# A helical minibinder against an ESAT-6-like protein

The starting design is a 94-residue minibinder that lays its first two helices along the helices of its target, an ESAT-6-like protein.

Target sequence: MAKDLDVTYQDMRDAAKHVVKEKEKLQEKLDGLRKYIANLVESGYVTKSSSKAFDENFEEFTRGAKDTLDGLDGMGDYLTMAADKFEQIDEELAKSAKK

Starting design: MSEVERLQKEFVEDLLKAMKRAQDLFMIAIRAARGDKELSKEIREKAKERIDKFSEYIEALIELLGLEDELEEELYSDLEEFYEDLKEEKEALQ

This is the structural model for those sequences.
Amino acid sequence: MAKDLDVTYQDMRDAAKHVVKEKEKLQEKLDGLRKYIANLVESGYVTKSSSKAFDENFEEFTRGAKDTLDGLDGMGDYLTMAADKFEQIDEELAKSAKK
Amino acid sequence: MSEVERLQKEFVEDLLKAMKRAQDLFMIAIRAARGDKELSKEIREKAKERIDKFSEYIEALIELLGLEDELEEELYSDLEEFYEDLKEEKEALQ
Repeated sequence: MAKDLDVTYQDMRDAAKHVVKEKEKLQEKLDGLRKYIANLVESGYVTKSSSKAFDENFEEFTRGAKDTLDGLDGMGDYLTMAADKFEQIDEELAKSAKK
Repeated sequence: MSEVERLQKEFVEDLLKAMKRAQDLFMIAIRAARGDKELSKEIREKAKERIDKFSEYIEALIELLGLEDELEEELYSDLEEFYEDLKEEKEALQ
């Protein structure tokens, strides 16, 4: 109870780290899926006509997935900034004026 | 159903989990900021903006893959819970 601000500030930093970790895990899964698709194309999964339509549909999925992952990066960046602002308030109470 | 479609669905399911975790982590940050009304308000507004955008991307992927019947209820349920949590935090600062 007497240390609520310190615990609270650390919780915010932990939240930022978790969001970044989630984005990294999802990026690895997307890269794995892209590699799987490349192997299907190379090993003769496709005829000429089915390969083109398949490639276009998967590229659309990939763009959407990348936009989604960029959103996670933005969330992580914002949570880091929020934690820094909270730390700045703490430092002003300890007479730090630099930030 | 191809293996590609299965893997794409699994990826979207993982995005839904990531959104739910991001929602929970934003709520941690909002609660941490309760002692500073301006920071708390800023985080609530940014959280809503970011989750709205993230969910729009997930919704677009659900529609692209034809997964509405399987995943759309989960998406909406998670969003409604998050919006209710934001509303409760806004009212708690009054």

On binder helix 1, Leu7 rests against target Leu33 and Tyr36, Phe11 sits among target Leu26, Leu30, Phe61 and Ala65, and Phe26 meets target Met75, Tyr78 and Leu79. Helix 2 runs back alongside, placing Phe54 on target Thr68, Leu72 and Met75. Binder Asp14, Arg21 and Glu42 form salt bridges with target Lys29, Glu22 and Lys85, respectively.

All structures here are predicted, and the binding outcomes are computed from them, not measured. Each variant is made from and compared with the baseline, the best design so far.

## The face of helix 1 and its surroundings

The variant with L7V and K46F ranks worse than the starting design. Binder Leu7 originally lies against target Leu33 and Tyr36, and binder Lys46 against target Tyr78. Valine shortens the first side chain and phenylalanine makes the second bulkier, but the variant cannot be placed reliably on the target, so its contacts offer no explanation.

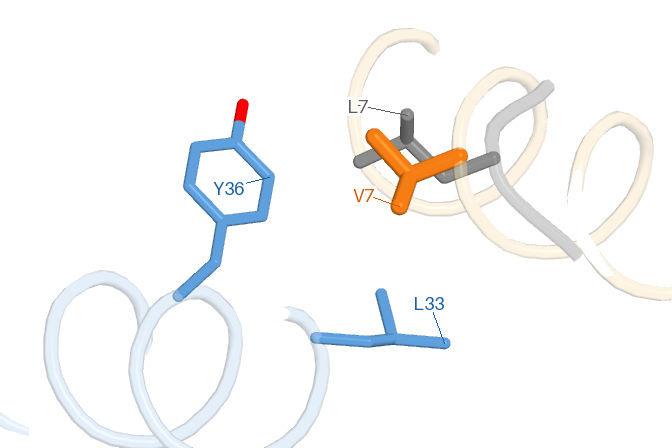
L7V beside target Leu33 and Tyr36, with the old side chain in gray, the new one in orange and target residues in blue. Each close-up shows one of several predicted models, with close polar atoms joined by dashes; the text goes by what most predictions agree on, which may be fewer bonds.

Together, A18H and L65I are predicted to weaken binding. Binder His18 keeps the alanine's contact with target Leu72 and also reaches Glu22 and Leu26, while binder Ile65 meets target Phe61 as the leucine does. A polar ring may fit poorly between the target's leucines, though isoleucine's different branching could also be responsible.

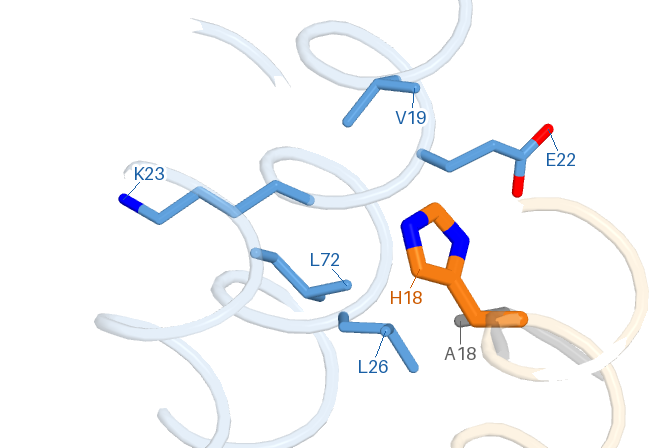
A18H among target Val19, Glu22, Lys23, Leu26 and Leu72.

Combining D14W with R21Y gives a worse rank. Binder Trp14 lies against target Leu26 and Lys29, and binder Tyr21 against target His18 and Val19, but the salt bridges to target Lys29 and Glu22 are gone. The aromatic packing apparently does not make up for what the charged pair provides.

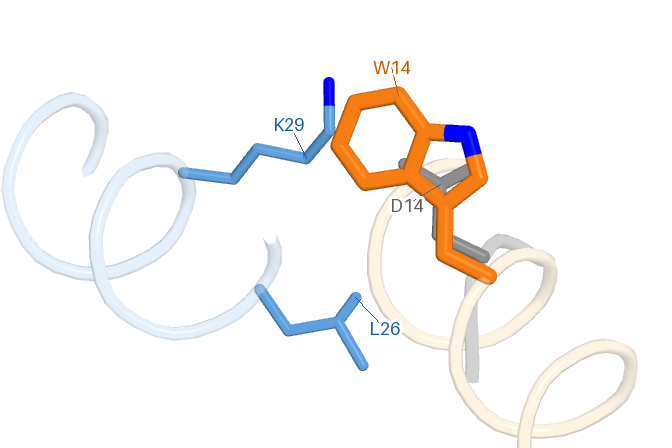
D14W next to target Leu26 and Lys29.

R21I with D85Y is predicted to strengthen binding, and both replacements enter the baseline. Binder Ile21 trades the arginine's salt bridge with target Glu22 for packing against His18 and Glu22, so that bridge is dispensable. Binder position 85, on helix 3, has no lasting target contact before or after. Compact nonpolar packing at position 21 is the likelier cause, although neither replacement is tested alone. Elsewhere, binder Ala32 shifts from target Thr8 to Val7.

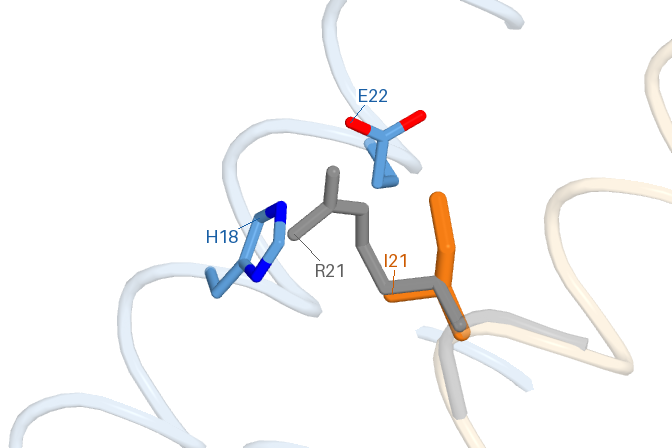
R21I alongside target His18 and Glu22.

## The middle and ends of the interface

With A18G and E42I, the design ranks far worse. Binder Gly18 only grazes target Leu72, which the alanine sits against. Binder Ile42 gives up the salt bridge to target Lys85 and hardly reaches Tyr78. Contacts also rearrange elsewhere, but the lost methyl group, the lost charge pair and glycine's tendency to loosen helices are all plausible costs.

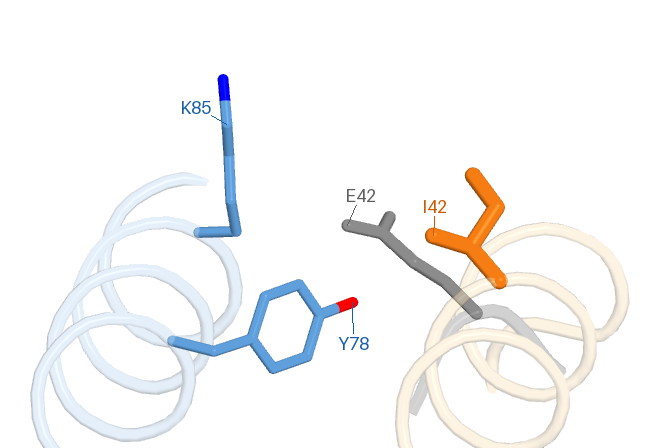
E42I with target Tyr78 and Lys85.

L7S alone is predicted to weaken binding greatly. Binder Ser7 still touches target Leu33 but no longer Tyr36, and binder Asp14 and Ile51 lose their packing against target Lys29 and Met75, respectively. A small polar side chain probably cannot cover this hydrophobic patch. The earlier variant containing valine also fits a need for leucine's reach.

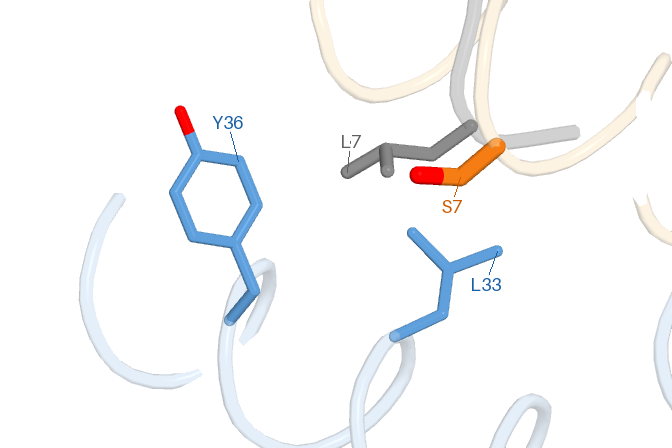
L7S facing target Leu33 and Tyr36.

Pairing F11S with R50M leads to a far worse rank. In the baseline, binder Phe11 fills the space among target Leu26, Leu30, Phe61 and Ala65, and binder Arg50 lies across target Gly74 and Met75. The variant has no dependable predicted placement. Removing a large ring from such a nonpolar site is the more likely cause, but that is an inference from the old contacts.

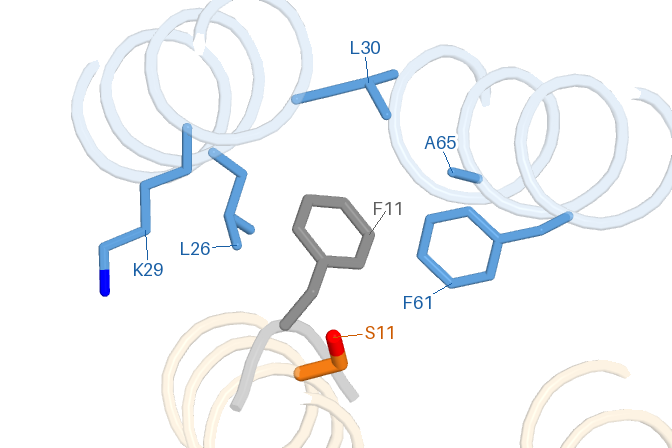
F11S, with the variant laid onto the baseline's pose, among target Leu26, Lys29, Leu30, Phe61 and Ala65.

## Helix 2 and the adjoining part of helix 1

The single replacement L64M ranks worse. Methionine touches the same target residues as leucine, Glu60 and Phe61, while binder Ile51 loses contact with target Met75. The local contacts do not explain the difference, though the more flexible methionine may be costlier to hold in place.

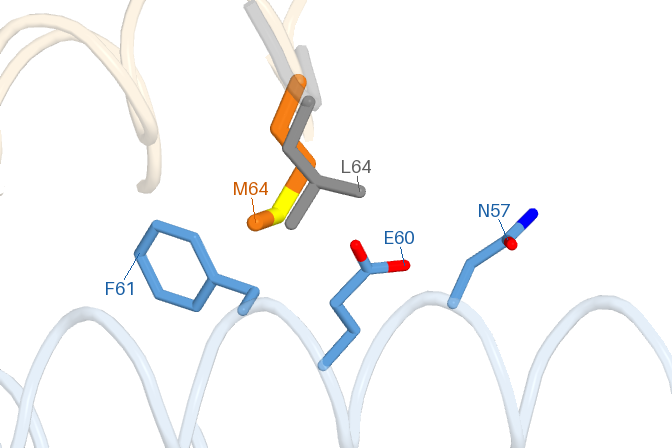
L64M near target Asn57, Glu60 and Phe61.

Predicted binding weakens when L25F and A29I are made together. Binder Phe25 keeps target Ala15 but exchanges His18 and Val19 for Leu79. Binder Ile29 settles against target Met12 and Leu79, which the alanine only brushes. Nearby, the salt bridge from binder Glu42 to target Lys85 disappears, and binder Ile43 moves from target Tyr78 to Phe86. The added bulk may change how this end of the binder sits.

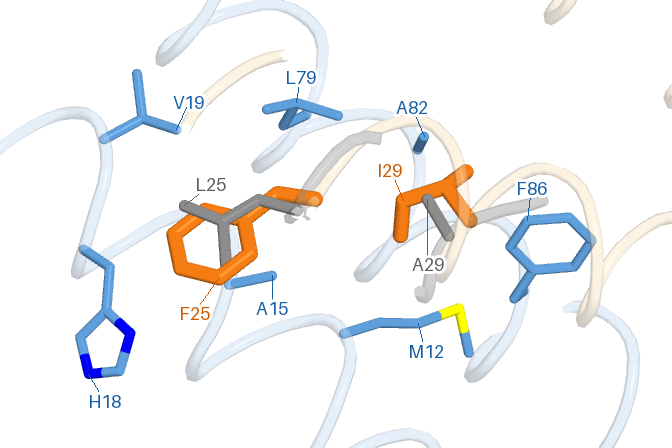
L25F and A29I with target Met12, Ala15, His18, Val19, Leu79, Ala82 and Phe86.

A variant carrying L15F and R50L ranks far worse. Baseline Leu15 contacts target Leu26 and Thr68, and baseline Arg50 contacts target Gly74 and Met75. The new complex is too uncertain to read contacts from. A rigid ring at position 15 may crowd the interface, but leucine at position 50 could contribute too.

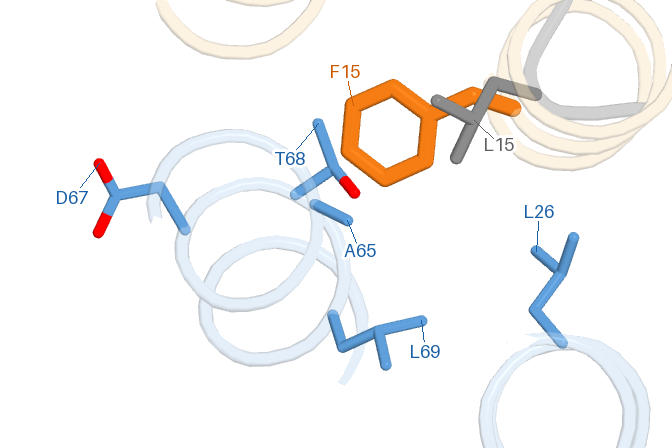
L15F, with the variant superimposed on the baseline's pose, beside target Leu26, Ala65, Asp67, Thr68 and Leu69.

On its own, R50T is predicted to weaken binding. Binder Thr50 retains target Met75 but not Gly74, and neighbouring binder Ile51 loses its contact with target Met75. Arginine serves here as a packing residue, which suggests that a short, branched side chain cannot cover the same surface.

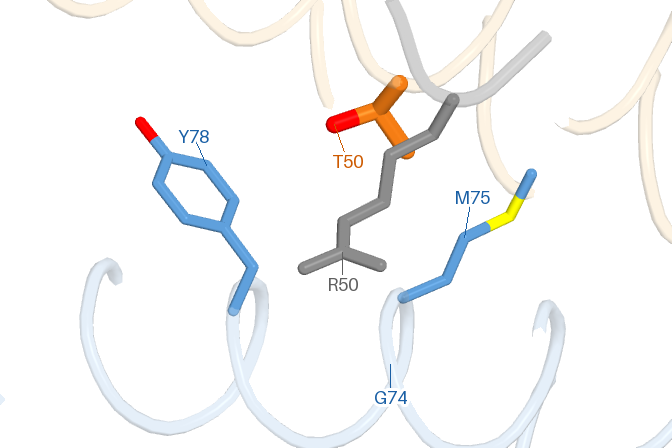
R50T against target Gly74, Met75 and Tyr78.

Y57N ranks better and is carried forward. The tyrosine touches target Asp67 and Thr68, whereas the asparagine touches only Thr68. On helix 1, binder Phe11 gains target Leu69 and binder Asp14 gains target Leu26. Removing the large ring may let the binder settle more favorably, so part of the benefit could lie away from the replacement itself.

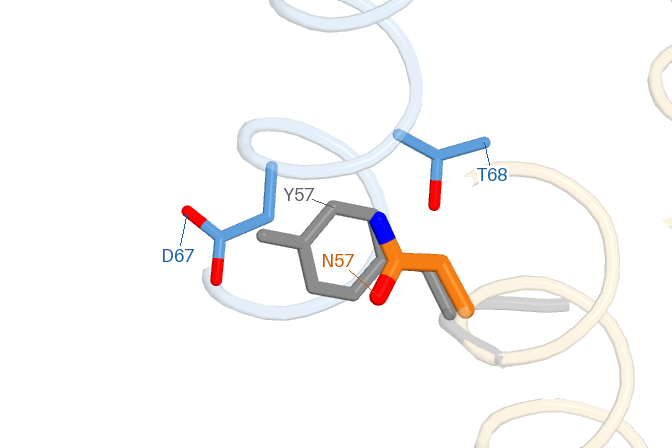
Y57N beside target Asp67 and Thr68.

Adding L25A and R50M is predicted to strengthen binding, and this variant becomes the baseline. Binder Ala25 keeps target Ala15 and lets go of His18 and Val19. Binder Met50 preserves the arginine's contacts with target Gly74 and Met75 and adds Tyr78, while binder Phe54 picks up target Gly71. A long, unbranched nonpolar chain seems to suit this surface, although the gain belongs to the pair. The result also points toward F11S as the main problem in the earlier variant containing R50M.

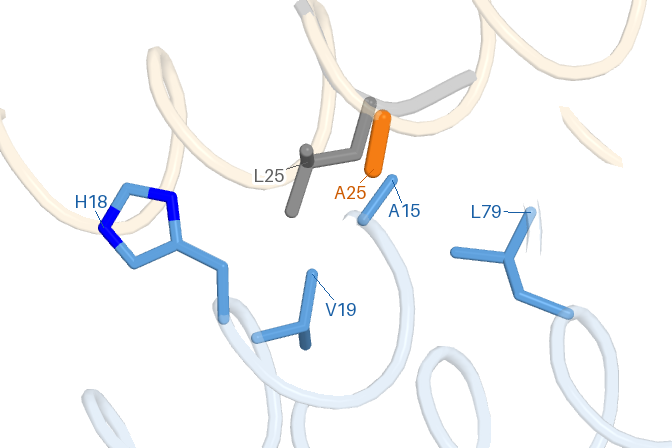
L25A with target Ala15, His18, Val19 and Leu79.

## Around target Thr68 and Lys29

L15R combined with L61Y ranks far worse. Binder Arg15 stays against target Thr68 and adds a hydrogen bond to it. Binder Tyr61 keeps target Phe61 and Gly64, reaches Glu60, and hydrogen-bonds to the backbone of Glu60 and Gly64. However, binder Phe11, Asp14 and Met50 lose their contacts with target Leu69, Leu26 and Tyr78, respectively. The new hydrogen bonds probably cannot repay the cost of fitting larger, more polar groups where the leucines sit.

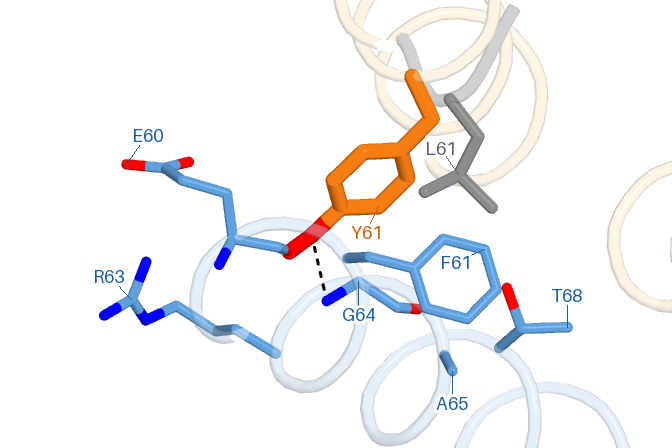
L61Y among target Glu60, Phe61, Arg63, Gly64, Ala65 and Thr68.

E3L and N57H leave the rank about the same, so the baseline stands. Binder Leu3 meets target Tyr36 as the glutamate does, and binder His57 touches target Asp67 in place of Thr68. Binder Leu15 gains target Leu26, while binder Leu7 loses target Tyr36 and binder Phe11 loses target Lys29 and Leu69. These shifts may offset one another.

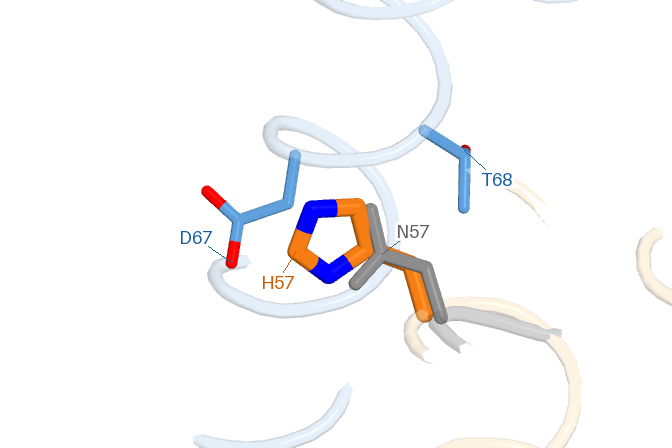
N57H next to target Asp67 and Thr68.

With D14Y and N57K, predicted binding is essentially unchanged, and neither replacement is kept. Binder Tyr14 lies against target Leu26 and Lys29 without the aspartate's salt bridge, and binder Lys57 reaches target Asp67 as well as Thr68. Again binder Leu15 gains target Leu26, and binder Phe11 loses target Lys29 and Leu69. New packing may balance the losses, but the two replacements could also mask each other.

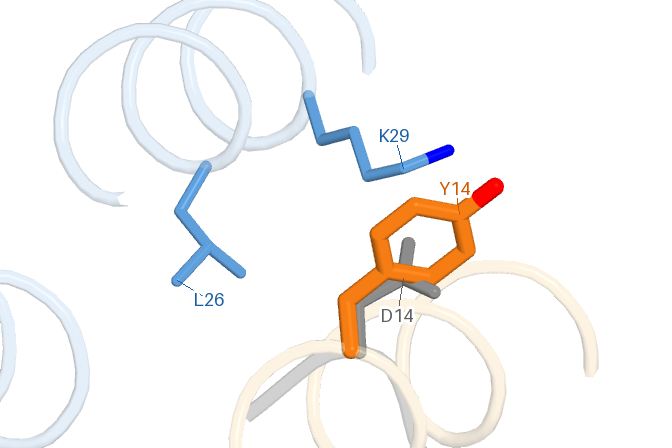
D14Y alongside target Leu26 and Lys29.

## The whole interface

The best design carries R21I, L25A, R50M, Y57N and D85Y. It ranks far better than the starting design, and its interface is predicted with confidence.

Final design: MSEVERLQKEFVEDLLKAMKIAQDAFMIAIRAARGDKELSKEIREKAKEMIDKFSENIEALIELLGLEDELEEELYSDLEEFYEYLKEEKEALQ

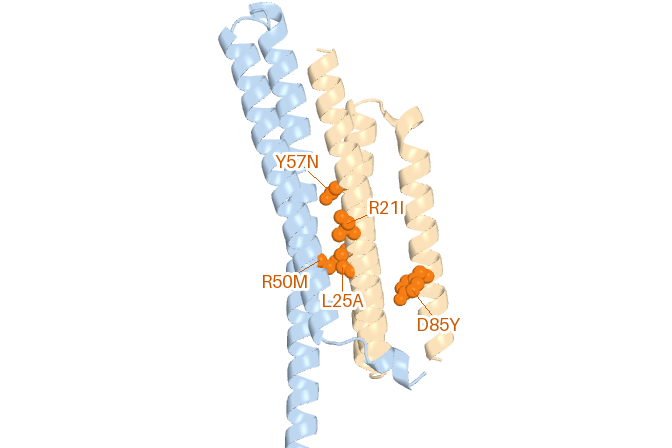
The final complex, with the target in pale blue, the binder in pale orange and side chains that differ from the start as orange spheres.

The predictions favor a continuous nonpolar face across two binder helices. Leu7 covers target Leu33 and Tyr36, Phe11 fills the site around target Leu30 and Phe61, and Leu15, Ala18, Leu61 and Leu64 fit the neighbouring surface. Every variant that alters one of these binder residues ranks worse, although only positions 7 and 64 are tested alone. Binder Phe26 and Phe54 flank target Met75 and are never varied.

The favored combination also has isoleucine at binder position 21 against target His18, Val19 and Glu22, a small residue at 25 opposite target Ala15, and a long nonpolar chain at 50 reaching target Tyr78. At binder position 57, asparagine ranks above tyrosine, while histidine and lysine appear tolerated in paired variants. Acidic binder residues at 10, 14 and 42 pair with target Lys29 and Lys85, though no salt bridge is shown to be essential.

The predictions disfavor variants that shrink Leu7 or Phe11, put glycine or histidine at 18, shorten position 50 to threonine, or add bulk at 15 and 61 or at 25 and 29. Extra contacts and hydrogen bonds do not ensure a better rank, so a replacement is best judged together with the packing it preserves across the rest of the interface.